# Fitting an antibody to an acidic site on a Chromobacterium Fe-S protein

A surface rich in carboxylates poses a chemical problem: these groups are comfortable in water, and a binder that covers them must offer something in return. This site on an Fe-S protein from Chromobacterium mixes aspartates and glutamates with nonpolar side chains across helices, loops and strands, so an antibody has to satisfy charge and shape together.

Target sequence: MSAKRPDSPCIAVCSTAVGDDICRGCARSFDEISQWCFMDEEERELVWQQLPLRQRGLKIAAVFACLPQLHPRDDGEWMSVPCLPWLFRMDGDCLWWRRGEEAARQRDCAGWGPAQVAAFLREQAETDSN

Starting antibody Fv: VH: QVQLQESGPGLVKPSETLSLTCTVSGFSVSKGRWHWVRQAPGKGLEWLGVINGKGNTEYNTPFTSRLTISVDTSKNQFSLKLSSVTAADTAVYYCARQVLGYFSHWGQGTLVTVSS VL: EIVLTQSPDFQSVTPKEKVTITCRASQSIFYKLHWYQQKPDQSPKLLIKHADILESGIPSRFSGSGSGTDFTLTINSLEAEDAATYYCQQSYGLRVTFGQGTKLEIK

A model of the two together, with the target as the first chain:
């Protein structure tokens, strides 16, 4: 039962090394980690709410052995990997993906693991000639 | 609609303290990130520092010994004090609100001249 | 310390032409770069946030691109009202820095 969050999502294995935007352990970006003690409760809560979605994106990116990147937008936070042409995000069981600022496409991925989502995104890139 | 307005003396003598206030309307100063940025005549923008609603501050390195930023939640204001000023501190001073990394709102700016 | 270097420092341009301004960061700042326009005696005005997102109310002739260390602001068909000084700003971490500015004038 996790009714009480720790003061910080850090698990002592932060990996915001050169080239990484997001810590592979806690899913915070470098600027979020550096500013964490400066943030008020409302700012921290906004970050806490993003972390589960980022963790799913990190697992998908790990399938490609690529470094993930965050792309905030007015409609939400998107993620990319260099080896795919997509901005993508998971919202619940629904995968959204798009090229640049084009209209996003969606797919129900209930029950899919990260490898299945990654394979689908790669397949979509190969067939995206419409 | 968030609005920021700088106020304070436009002329300050060398070695004295430059003191400015930014009055915030349409938003609580206790909930934002508030910055001071200045611009010497004909020059670029220079970041001075930031304060949050709890009073935590971070200053640009050249100013750490001379700069104090403070917040007054009862007046919905935040303020700048820059001690031991010289002519090099002559500039237009802006207050600004940071949102998601960028500055969404700026004051109109106020020119402060440091002269004997 | 993250230094932003803009190029060019100054450019005199003909109306309706395409203008490109660059900003180079001394280290990767990912997408955390923003662009501002400043006209004489005015406060800076946000144009582009997070490298490539156009701020609401800004004309579509303005666009941004880039990530990592190299960023570009493009004005696609310059208008007379675009004569101004342009600044990039990074927000990677708590300490903010600005580029030195690029002044555009109309021929």
């Amino acid at each position: 039962m996790s009714a009480k969050r720790p003061d910080s999502p850090c698990i002592a294995v932060c990996s915001t090394a050169v080239g990484d935007d997001i810590c592979r352990g806690c899913a915070r970006s470098f600027d979020e980690i550096s500013q964490w003690c400066f943030m008020d409760e409302e700012e921290r809560e906004l970050v806490w709410q993003q972390l589960p979605l980022r963790q799913r994106g990190l697992k998908i990116a790990a399938v490609f052995a690529c470094l993930p990147q965050l792309h905030p937008r007015d409609d939400g936070e998107w993620m990319s990997v260099p080896c795919l042409p997509w901005l993508f995000r998971m919202d619940g069981d629904c995968l959204w993906w798009r090229r640049g600022e084009e209209a996003a496409r969606q797919r129900d991925c209930a029950g899919w693991g990260p490898a299945q989502v990654a394979a689908f995104l790669r397949e979509q890139a190969e067939t995206d000639s419409n | 609609q968030v609005q920021l307005q700088e106020s304070g003396p436009g002329l300050v003598k060398p070695s004295e303290t430059l003191s400015l206030t930014c009055t915030v309307s349409g938003f609580s100063v206790s909930k934002g990130r508030w910055h001071w940025v200045r611009q010497a005549p004909g020059k670029g923008l220079e970041w001075l520092g930031v304060i949050n609603g709890k009073g935590n501050t971070e200053y640009n390195t050249p100013f750490t010994s001379r700069l104090t930023i403070s917040v007054d939640t009862s007046k919905n204001q935040f303020s700048l004090k820059l001690s031991s000023v010289t002519a090099a501190d002559t500039a237009v001073y802006y207050c600004a609100r940071q949102v998601l990394g960028y500055f969404s709102h700026w004051g109109q700016g106020t020119l402060v001249t440091v002269s004997s | 310390e993250i230094v932003l270097t803009q190029s060019p420092d100054f450019q005199s341009v003909t109306p309706k032409e395409k203008v490109t301004i660059t900003c180079r960061a001394s280290q990767s700042i990912f997408y955390k770069l923003h662009w501002y326009q400043q006209k004489p005696d005015q406060s800076p005005k946000l144009l582009i946030k997070h490298a490539d997102i156009l701020e609401s109310g800004i004309p579509s002739r303005f666009s941004g691109s880039g990530s990592g260390t190299d960023f570009t602001l493009t004005i696609n068909s310059l208008e007379a009202e675009d004569a101004a000084t342009y600044y990039c700003q990074q927000s990677y971490g708590l300490r903010v820095t600005f580029g030195q500015g690029t002044k555009l004038e109309i021929k």

Every structure here is modelled, and every effect on binding is a computed judgment of that model, not a measurement. The prefixes H: and L: mark the antibody's heavy and light chains, and residues without a prefix belong to the target. Numbering runs sequentially along each chain and follows no antibody scheme.

At the start, H:R33 forms a hydrogen bond with Q35 and a salt bridge with E43. It also surrounds F38 together with H:V50, H:N52, H:N56 and L:L94. Elsewhere, L:K32 pairs with D21 and D31, while CDR-L2 lies along P72 to D74. Each variant is built on the best design so far, the incumbent, and compared with it.

## 1. L:Y92→F

L:Y92→F: no predicted change in binding. This CDR-L3 tyrosine rests against the target's F30. Phenylalanine keeps that contact and also touches D31, while H:N56 gains a hydrogen bond to the F38 backbone. The hydroxyl appears dispensable, but removing it brings no advantage, so the starting design remains the incumbent.

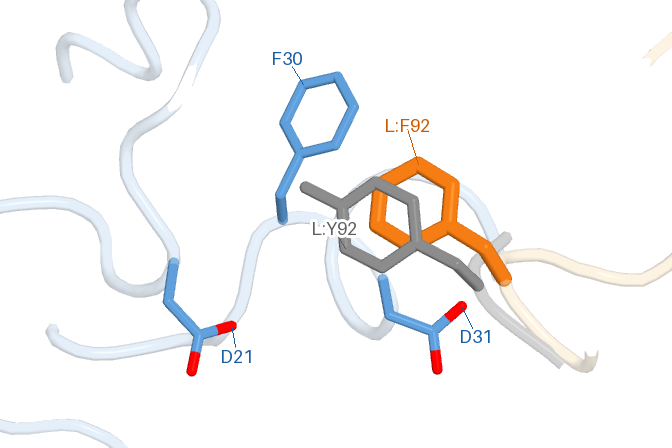
L:Y92→F beside the target's D21, F30 and D31, with the old side chain gray, the new one orange and target residues blue. Throughout, dashed lines are the polar contacts of just the one model drawn; the discussion ignores those that don't recur across predictions.

## 2. H:R33→F/H:K54→H/L:Y31→L/L:D52→Y

The computed verdict on H:R33→F/H:K54→H/L:Y31→L/L:D52→Y is greatly reduced binding. The variant has no reliable pose, so only the old contacts can guide an explanation. Phenylalanine cannot reproduce the polar bonds of H:R33 in CDR-H1, and tyrosine cannot replace the salt bridge from L:D52 to R73. The contacts of H:K54 with D40 and of L:Y31 with L70 and P72 are also at risk. No single replacement can be blamed, and none is kept.

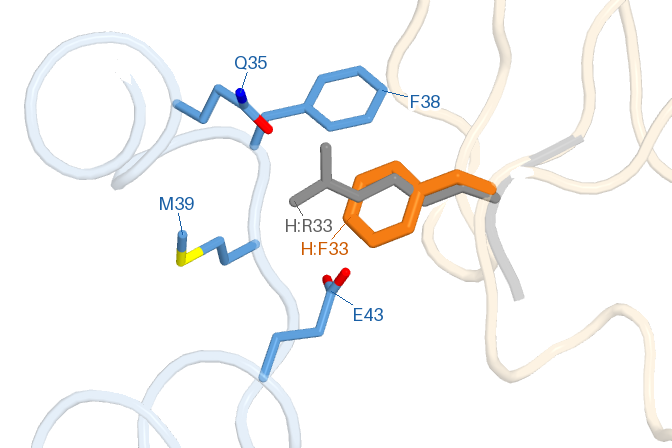
H:R33→F laid onto the earlier design's pose, near Q35, F38, M39 and E43.

## 3. L:K32→R

The L:K32→R variant is predicted to bind the target more tightly than the incumbent does. Lysine at this CDR-L1 position bridges D21 and D31. Arginine keeps D31, exchanges D21 for E32 and adds a hydrogen bond to S29, although it approaches the positive R54.

Its broad guanidinium group can donate hydrogen bonds in several directions, which plausibly suits this cluster of acceptors. The heavy chain gains contacts too: H:R97 pairs with D40 and E42, and the H:L100 backbone bonds to E43. This variant becomes the incumbent.

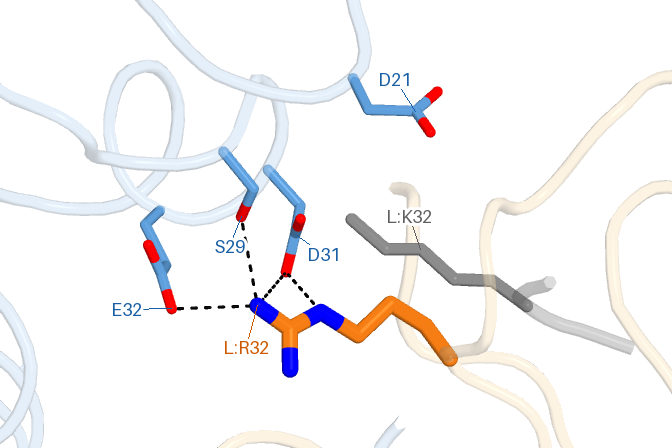
L:K32→R among D21, S29, D31 and E32.

## 4. H:R33→W/H:G101→H/L:F30→Y/L:G93→L

Compared with the incumbent, H:R33→W/H:G101→H/L:F30→Y/L:G93→L is predicted to reduce affinity sharply. The new side chains cannot be placed with confidence. Tryptophan removes the charge that H:R33 offers E43, and tyrosine alters a ring lying against D21, S29 and L70. Both glycines gain bulk, one at the edge of E43 and the other where its backbone bonds to Q35. Lost charge pairing and crowding are both possible causes, and the incumbent stays.

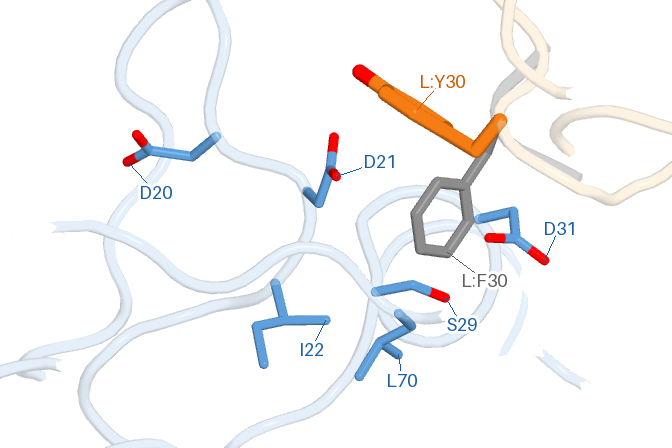
L:F30→Y superimposed on the earlier design's pose, with D20, D21, I22, S29, D31 and L70.

## 5. H:V50→T/H:L100→I/L:F30→Y/L:L94→I

H:V50→T/H:L100→I/L:F30→Y/L:L94→I has a roughly neutral influence on modelled binding. H:T50 still meets F38, and H:I100 preserves the contacts with E43 and L46. L:Y30 additionally touches I22 and bonds to the L70 backbone, while L:I94 keeps Q35 but loses F38.

Elsewhere, L:S67 gains a hydrogen bond to Q69, but those from L:Y31 to E77 and from L:R32 to S29 disappear. Gains and losses may cancel, so a new hydrogen bond is no guarantee of progress. These replacements are not carried forward.

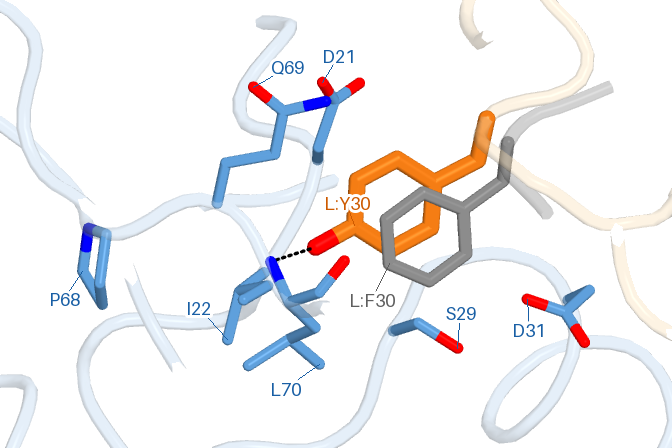
L:F30→Y with nearby target residues including D21, I22, S29 and L70.

## 6. H:R33→K/H:T57→Y/H:G101→S/L:F30→A

H:R33→K/H:T57→Y/H:G101→S/L:F30→A: a much worse binder, by prediction. No dependable pose emerges. Lysine retains the charge of H:R33, but may be unable to engage Q35, F38 and E43 at once. Alanine strips L:F30 of its ring, while the other replacements enlarge residues that only graze F38 and E43. These effects cannot be separated, and the variant is set aside.

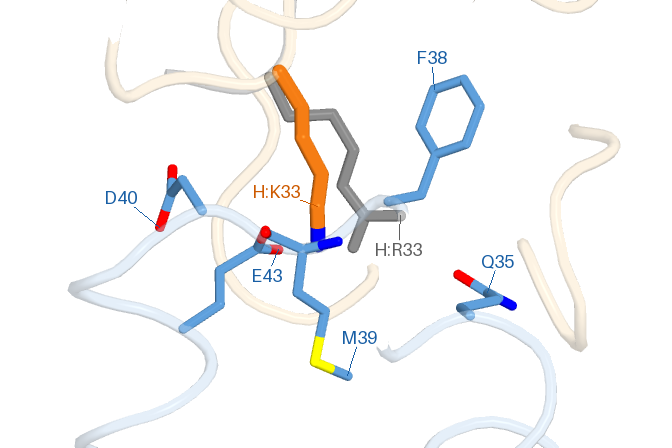
H:R33→K laid onto the earlier design's pose, beside Q35, F38, M39, D40 and E43.

## 7. H:N52→I

The predicted verdict on H:N52→I is a large loss of binding. This CDR-H2 asparagine sits against F38, and with isoleucine the complex can no longer be modelled confidently. A nonpolar residue might seem a natural partner for an aromatic ring, but the branched shape may fit poorly, or the amide may help organize the loop. The old contact alone does not explain so large a loss. Asparagine stays.

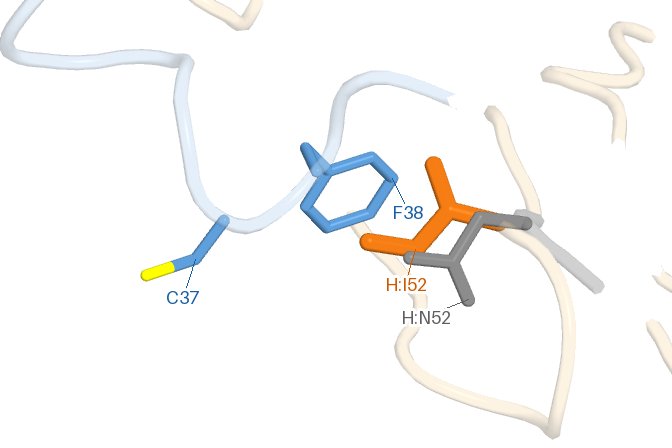
H:N52→I overlaid on the earlier design's pose, next to C37 and F38.

## 8. H:V99→F

The complex with the H:V99→F variant is predicted to be much tighter than the incumbent's. Valine in CDR-H3 scarcely reaches E43, whereas phenylalanine lies against both E42 and E43 on a target helix. Glutamate has methylene groups beneath its charged tip, and the larger ring probably covers surface that valine leaves open.

Other contacts shift as well. L:R32 regains the salt bridge to D21, H:R97 loses its bridge to E42, and L:F30 moves from S29 and L70 to D20 and Q69. The new incumbent carries L:R32 and H:F99.

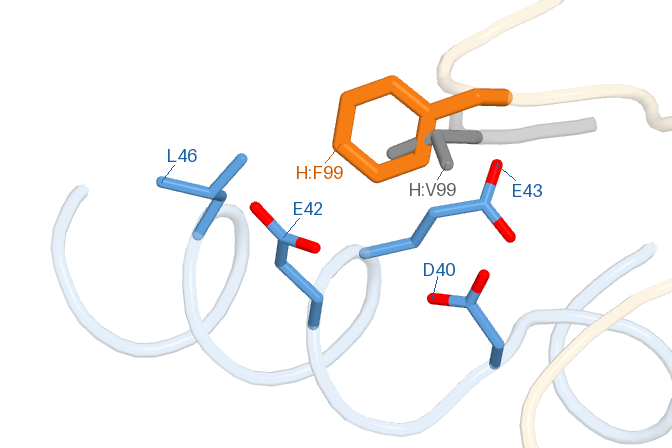
H:V99→F alongside D40, E42, E43 and L46.

## 9. H:K54→Q/L:D52→S/L:G93→E/L:V96→P

Relative to the incumbent, H:K54→Q/L:D52→S/L:G93→E/L:V96→P is predicted to enhance affinity. H:Q54 brushes C37, where the incumbent's lysine has no steady partner. L:S52 gives up the salt bridge to R73 and only skims P72 and R73. L:E93 keeps glycine's backbone bond to Q35, and neither L:V96 nor L:P96 makes lasting contact with the target.

H:N56 gains a hydrogen bond to the C37 backbone, and proline might stiffen CDR-L3, but the contacts do not clearly explain the improvement. All four replacements enter the incumbent, with the credit undivided.

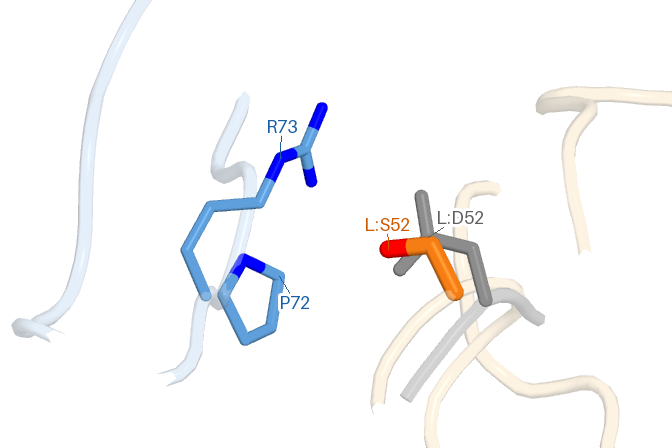
L:D52→S beside P72 and R73.

## 10. H:N52→I/H:G101→K/L:R32→Y/L:H50→V

H:N52→I/H:G101→K/L:R32→Y/L:H50→V strongly disfavors binding in the model. The pose is too uncertain to show new contacts. In the incumbent, H:N52 bonds to the C37 backbone, L:R32 pairs with D21 and D31, L:H50 rests on P72, and H:G101 lies just within reach of E43. H:N52→I is damaging alone in variant 7 and could suffice here, while losing the arginine's charge probably adds to the cost. The incumbent is unchanged.

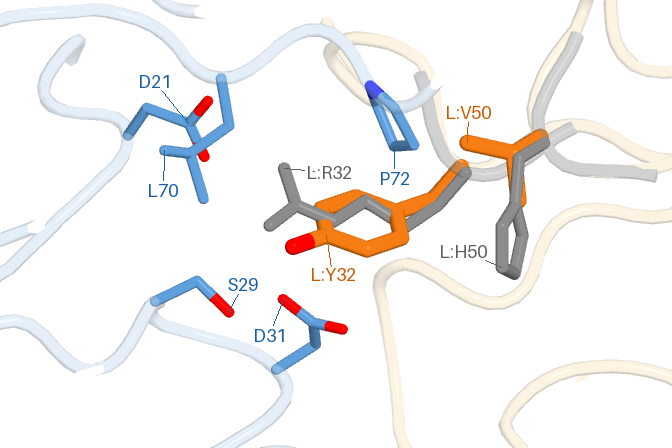
L:R32→Y/L:H50→V laid onto the earlier design's pose, with D21, S29, D31, L70 and P72.

## 11. L:S91→E

L:S91→E: a binder predicted to be worse. Both residues bond to Q35 through the CDR-L3 backbone, but glutamate brings a negative charge close to D31. The neighboring L:Y92 also loses its backbone bond to Q35. Repulsion is a likely cause, and since L:E93 is accommodated in the same loop, the exact placement of an acid seems to matter. Serine is retained.

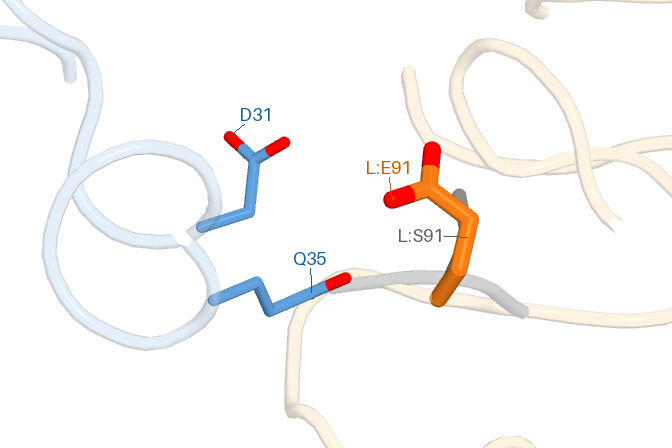
L:S91→E near D31 and Q35.

## 12. L:I53→L

The computed verdict on L:I53→L is essentially unchanged binding. Leucine in CDR-L2 keeps the contacts with P72 and R73 and extends to D74, while H:N56 loses its bond to the C37 backbone. Either isomer seems able to cover this stretch of the target, and the incumbent keeps isoleucine.

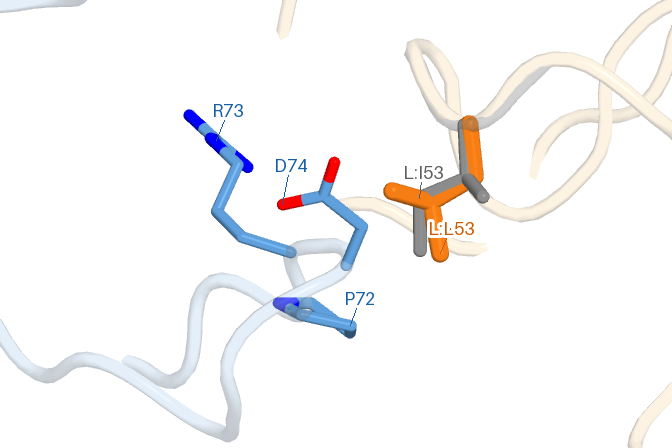
L:I53→L along P72, R73 and D74.

## 13. H:G32→R/H:R33→K/H:F99→L/L:F30→P

The H:G32→R/H:R33→K/H:F99→L/L:F30→P variant is expected to bind far less tightly than the incumbent. H:R32, replacing a glycine that hardly meets D40, forms salt bridges with D40 and E42, and H:K31 also pairs with E42.

Against these gains, H:K33 keeps F38 and E43 but loses Q35 and M39. H:L99 has no steady hold on the target, and L:P30 retains D21 without D20 or Q69. H:N52 and H:N56 both lose their bonds to the C37 backbone, and H:E58 leaves F38. Extra charge pairs apparently cannot repay the lost packing and hydrogen bonds, even on an acidic surface. None of these replacements is kept.

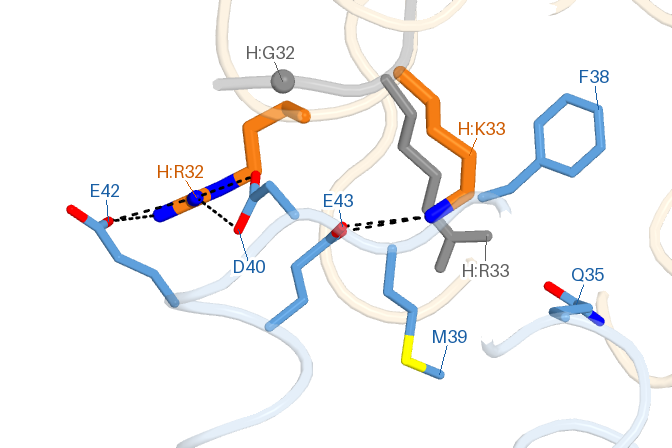
H:G32→R/H:R33→K with Q35, F38, M39, D40, E42 and E43.

## 14. L:Y92→M

L:Y92→M is predicted to preserve roughly the incumbent's affinity. Methionine still lies against the target's F30, although the backbone bond to Q35 is lost. Together with variant 1, this suggests that the position needs nonpolar bulk more than a hydroxyl or a ring. It also hints that losing this same bond is not the main problem in variant 11. Tyrosine stays.

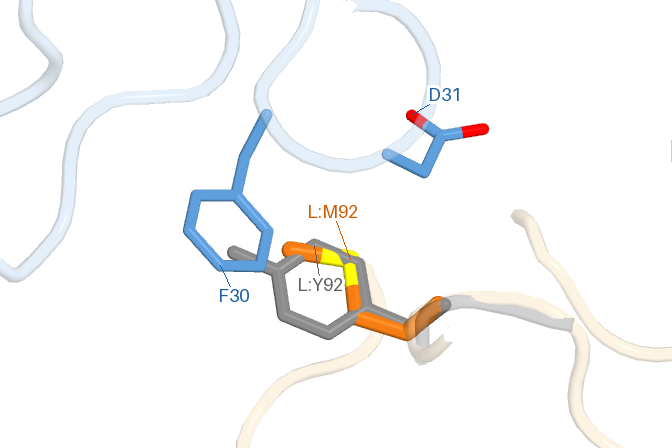
L:Y92→M beside the target's F30 and D31.

## 15. H:F99→G

H:F99→G in CDR-H3 is computed to disfavor binding. Removing the ring ends the packing against E42 and leaves only a marginal contact with E43. The adjacent H:L100 also loses its backbone bond to E43. In keeping with variant 8, phenylalanine appears to supply useful surface, and glycine may additionally loosen the loop. The incumbent keeps H:F99.

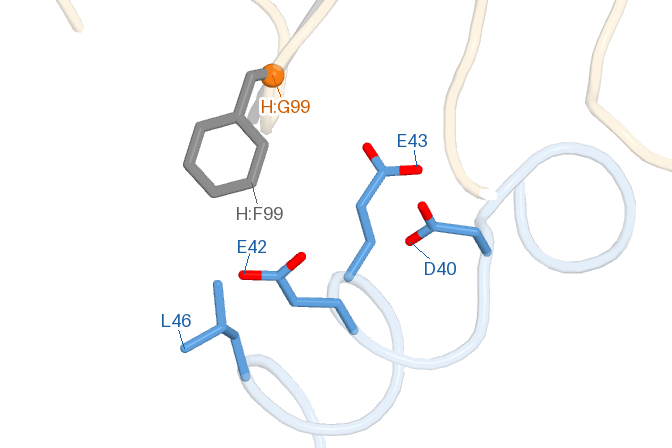
H:F99→G near D40, E42, E43 and L46.

## 16. H:R33→W

H:R33→W: a far worse binder in the prediction. Arginine bonds to Q35, lies against F38 and M39, and pairs with E43, whereas the tryptophan variant yields no trustworthy pose. A rigid, neutral indole presumably cannot serve this mixed set of partners. This replacement alone could account for the loss in variant 4, though that does not clear its companions there. Arginine stays.

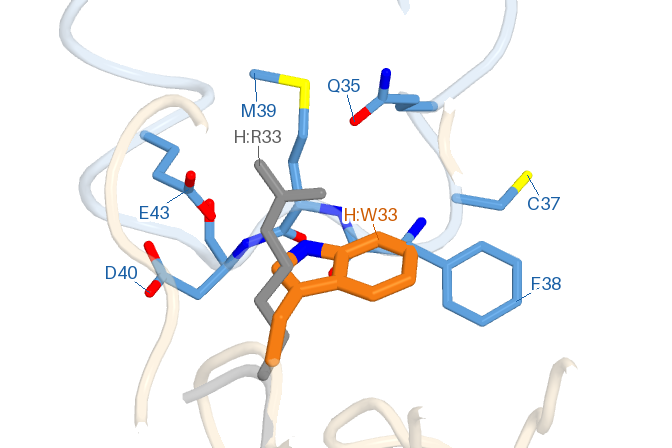
H:R33→W laid onto the earlier design's pose, among Q35, C37, F38, M39, D40 and E43.

## The best design and what the target wants

The best design is variant 9, which carries H:K54→Q/H:V99→F/L:K32→R/L:D52→S/L:G93→E/L:V96→P. It is predicted to bind far better than the start, and its interface is modelled with confidence.

Final antibody Fv: VH: QVQLQESGPGLVKPSETLSLTCTVSGFSVSKGRWHWVRQAPGKGLEWLGVINGQGNTEYNTPFTSRLTISVDTSKNQFSLKLSSVTAADTAVYYCARQFLGYFSHWGQGTLVTVSS VL: EIVLTQSPDFQSVTPKEKVTITCRASQSIFYRLHWYQQKPDQSPKLLIKHASILESGIPSRFSGSGSGTDFTLTINSLEAEDAATYYCQQSYELRPTFGQGTKLEIK

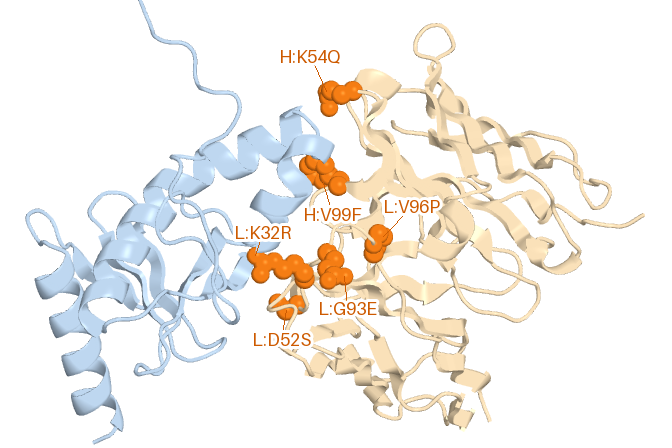
The whole final complex, with the target pale blue, the binder pale orange and side chains that differ from the start as orange spheres.

The predictions favor arginine where it meets several partners at once: H:R33 among Q35, F38 and E43, and L:R32 among D21, S29 and D31. They favor a large ring, H:F99, against E42 and E43, and a small amide, H:N52, beside F38 and the C37 backbone. Each of these preferences is supported by a single replacement. Around them, CDR-H2 encloses F38 and the CDR-L3 backbone holds Q35, while L:Y92 and L:I53 accept the similarly bulky nonpolar side chains tried.

The predictions disfavor tryptophan in place of H:R33, isoleucine in place of H:N52, a small residue in place of H:F99, and an acid in place of L:S91 next to D31. They also argue against adding positive charge at the expense of close packing and existing hydrogen bonds.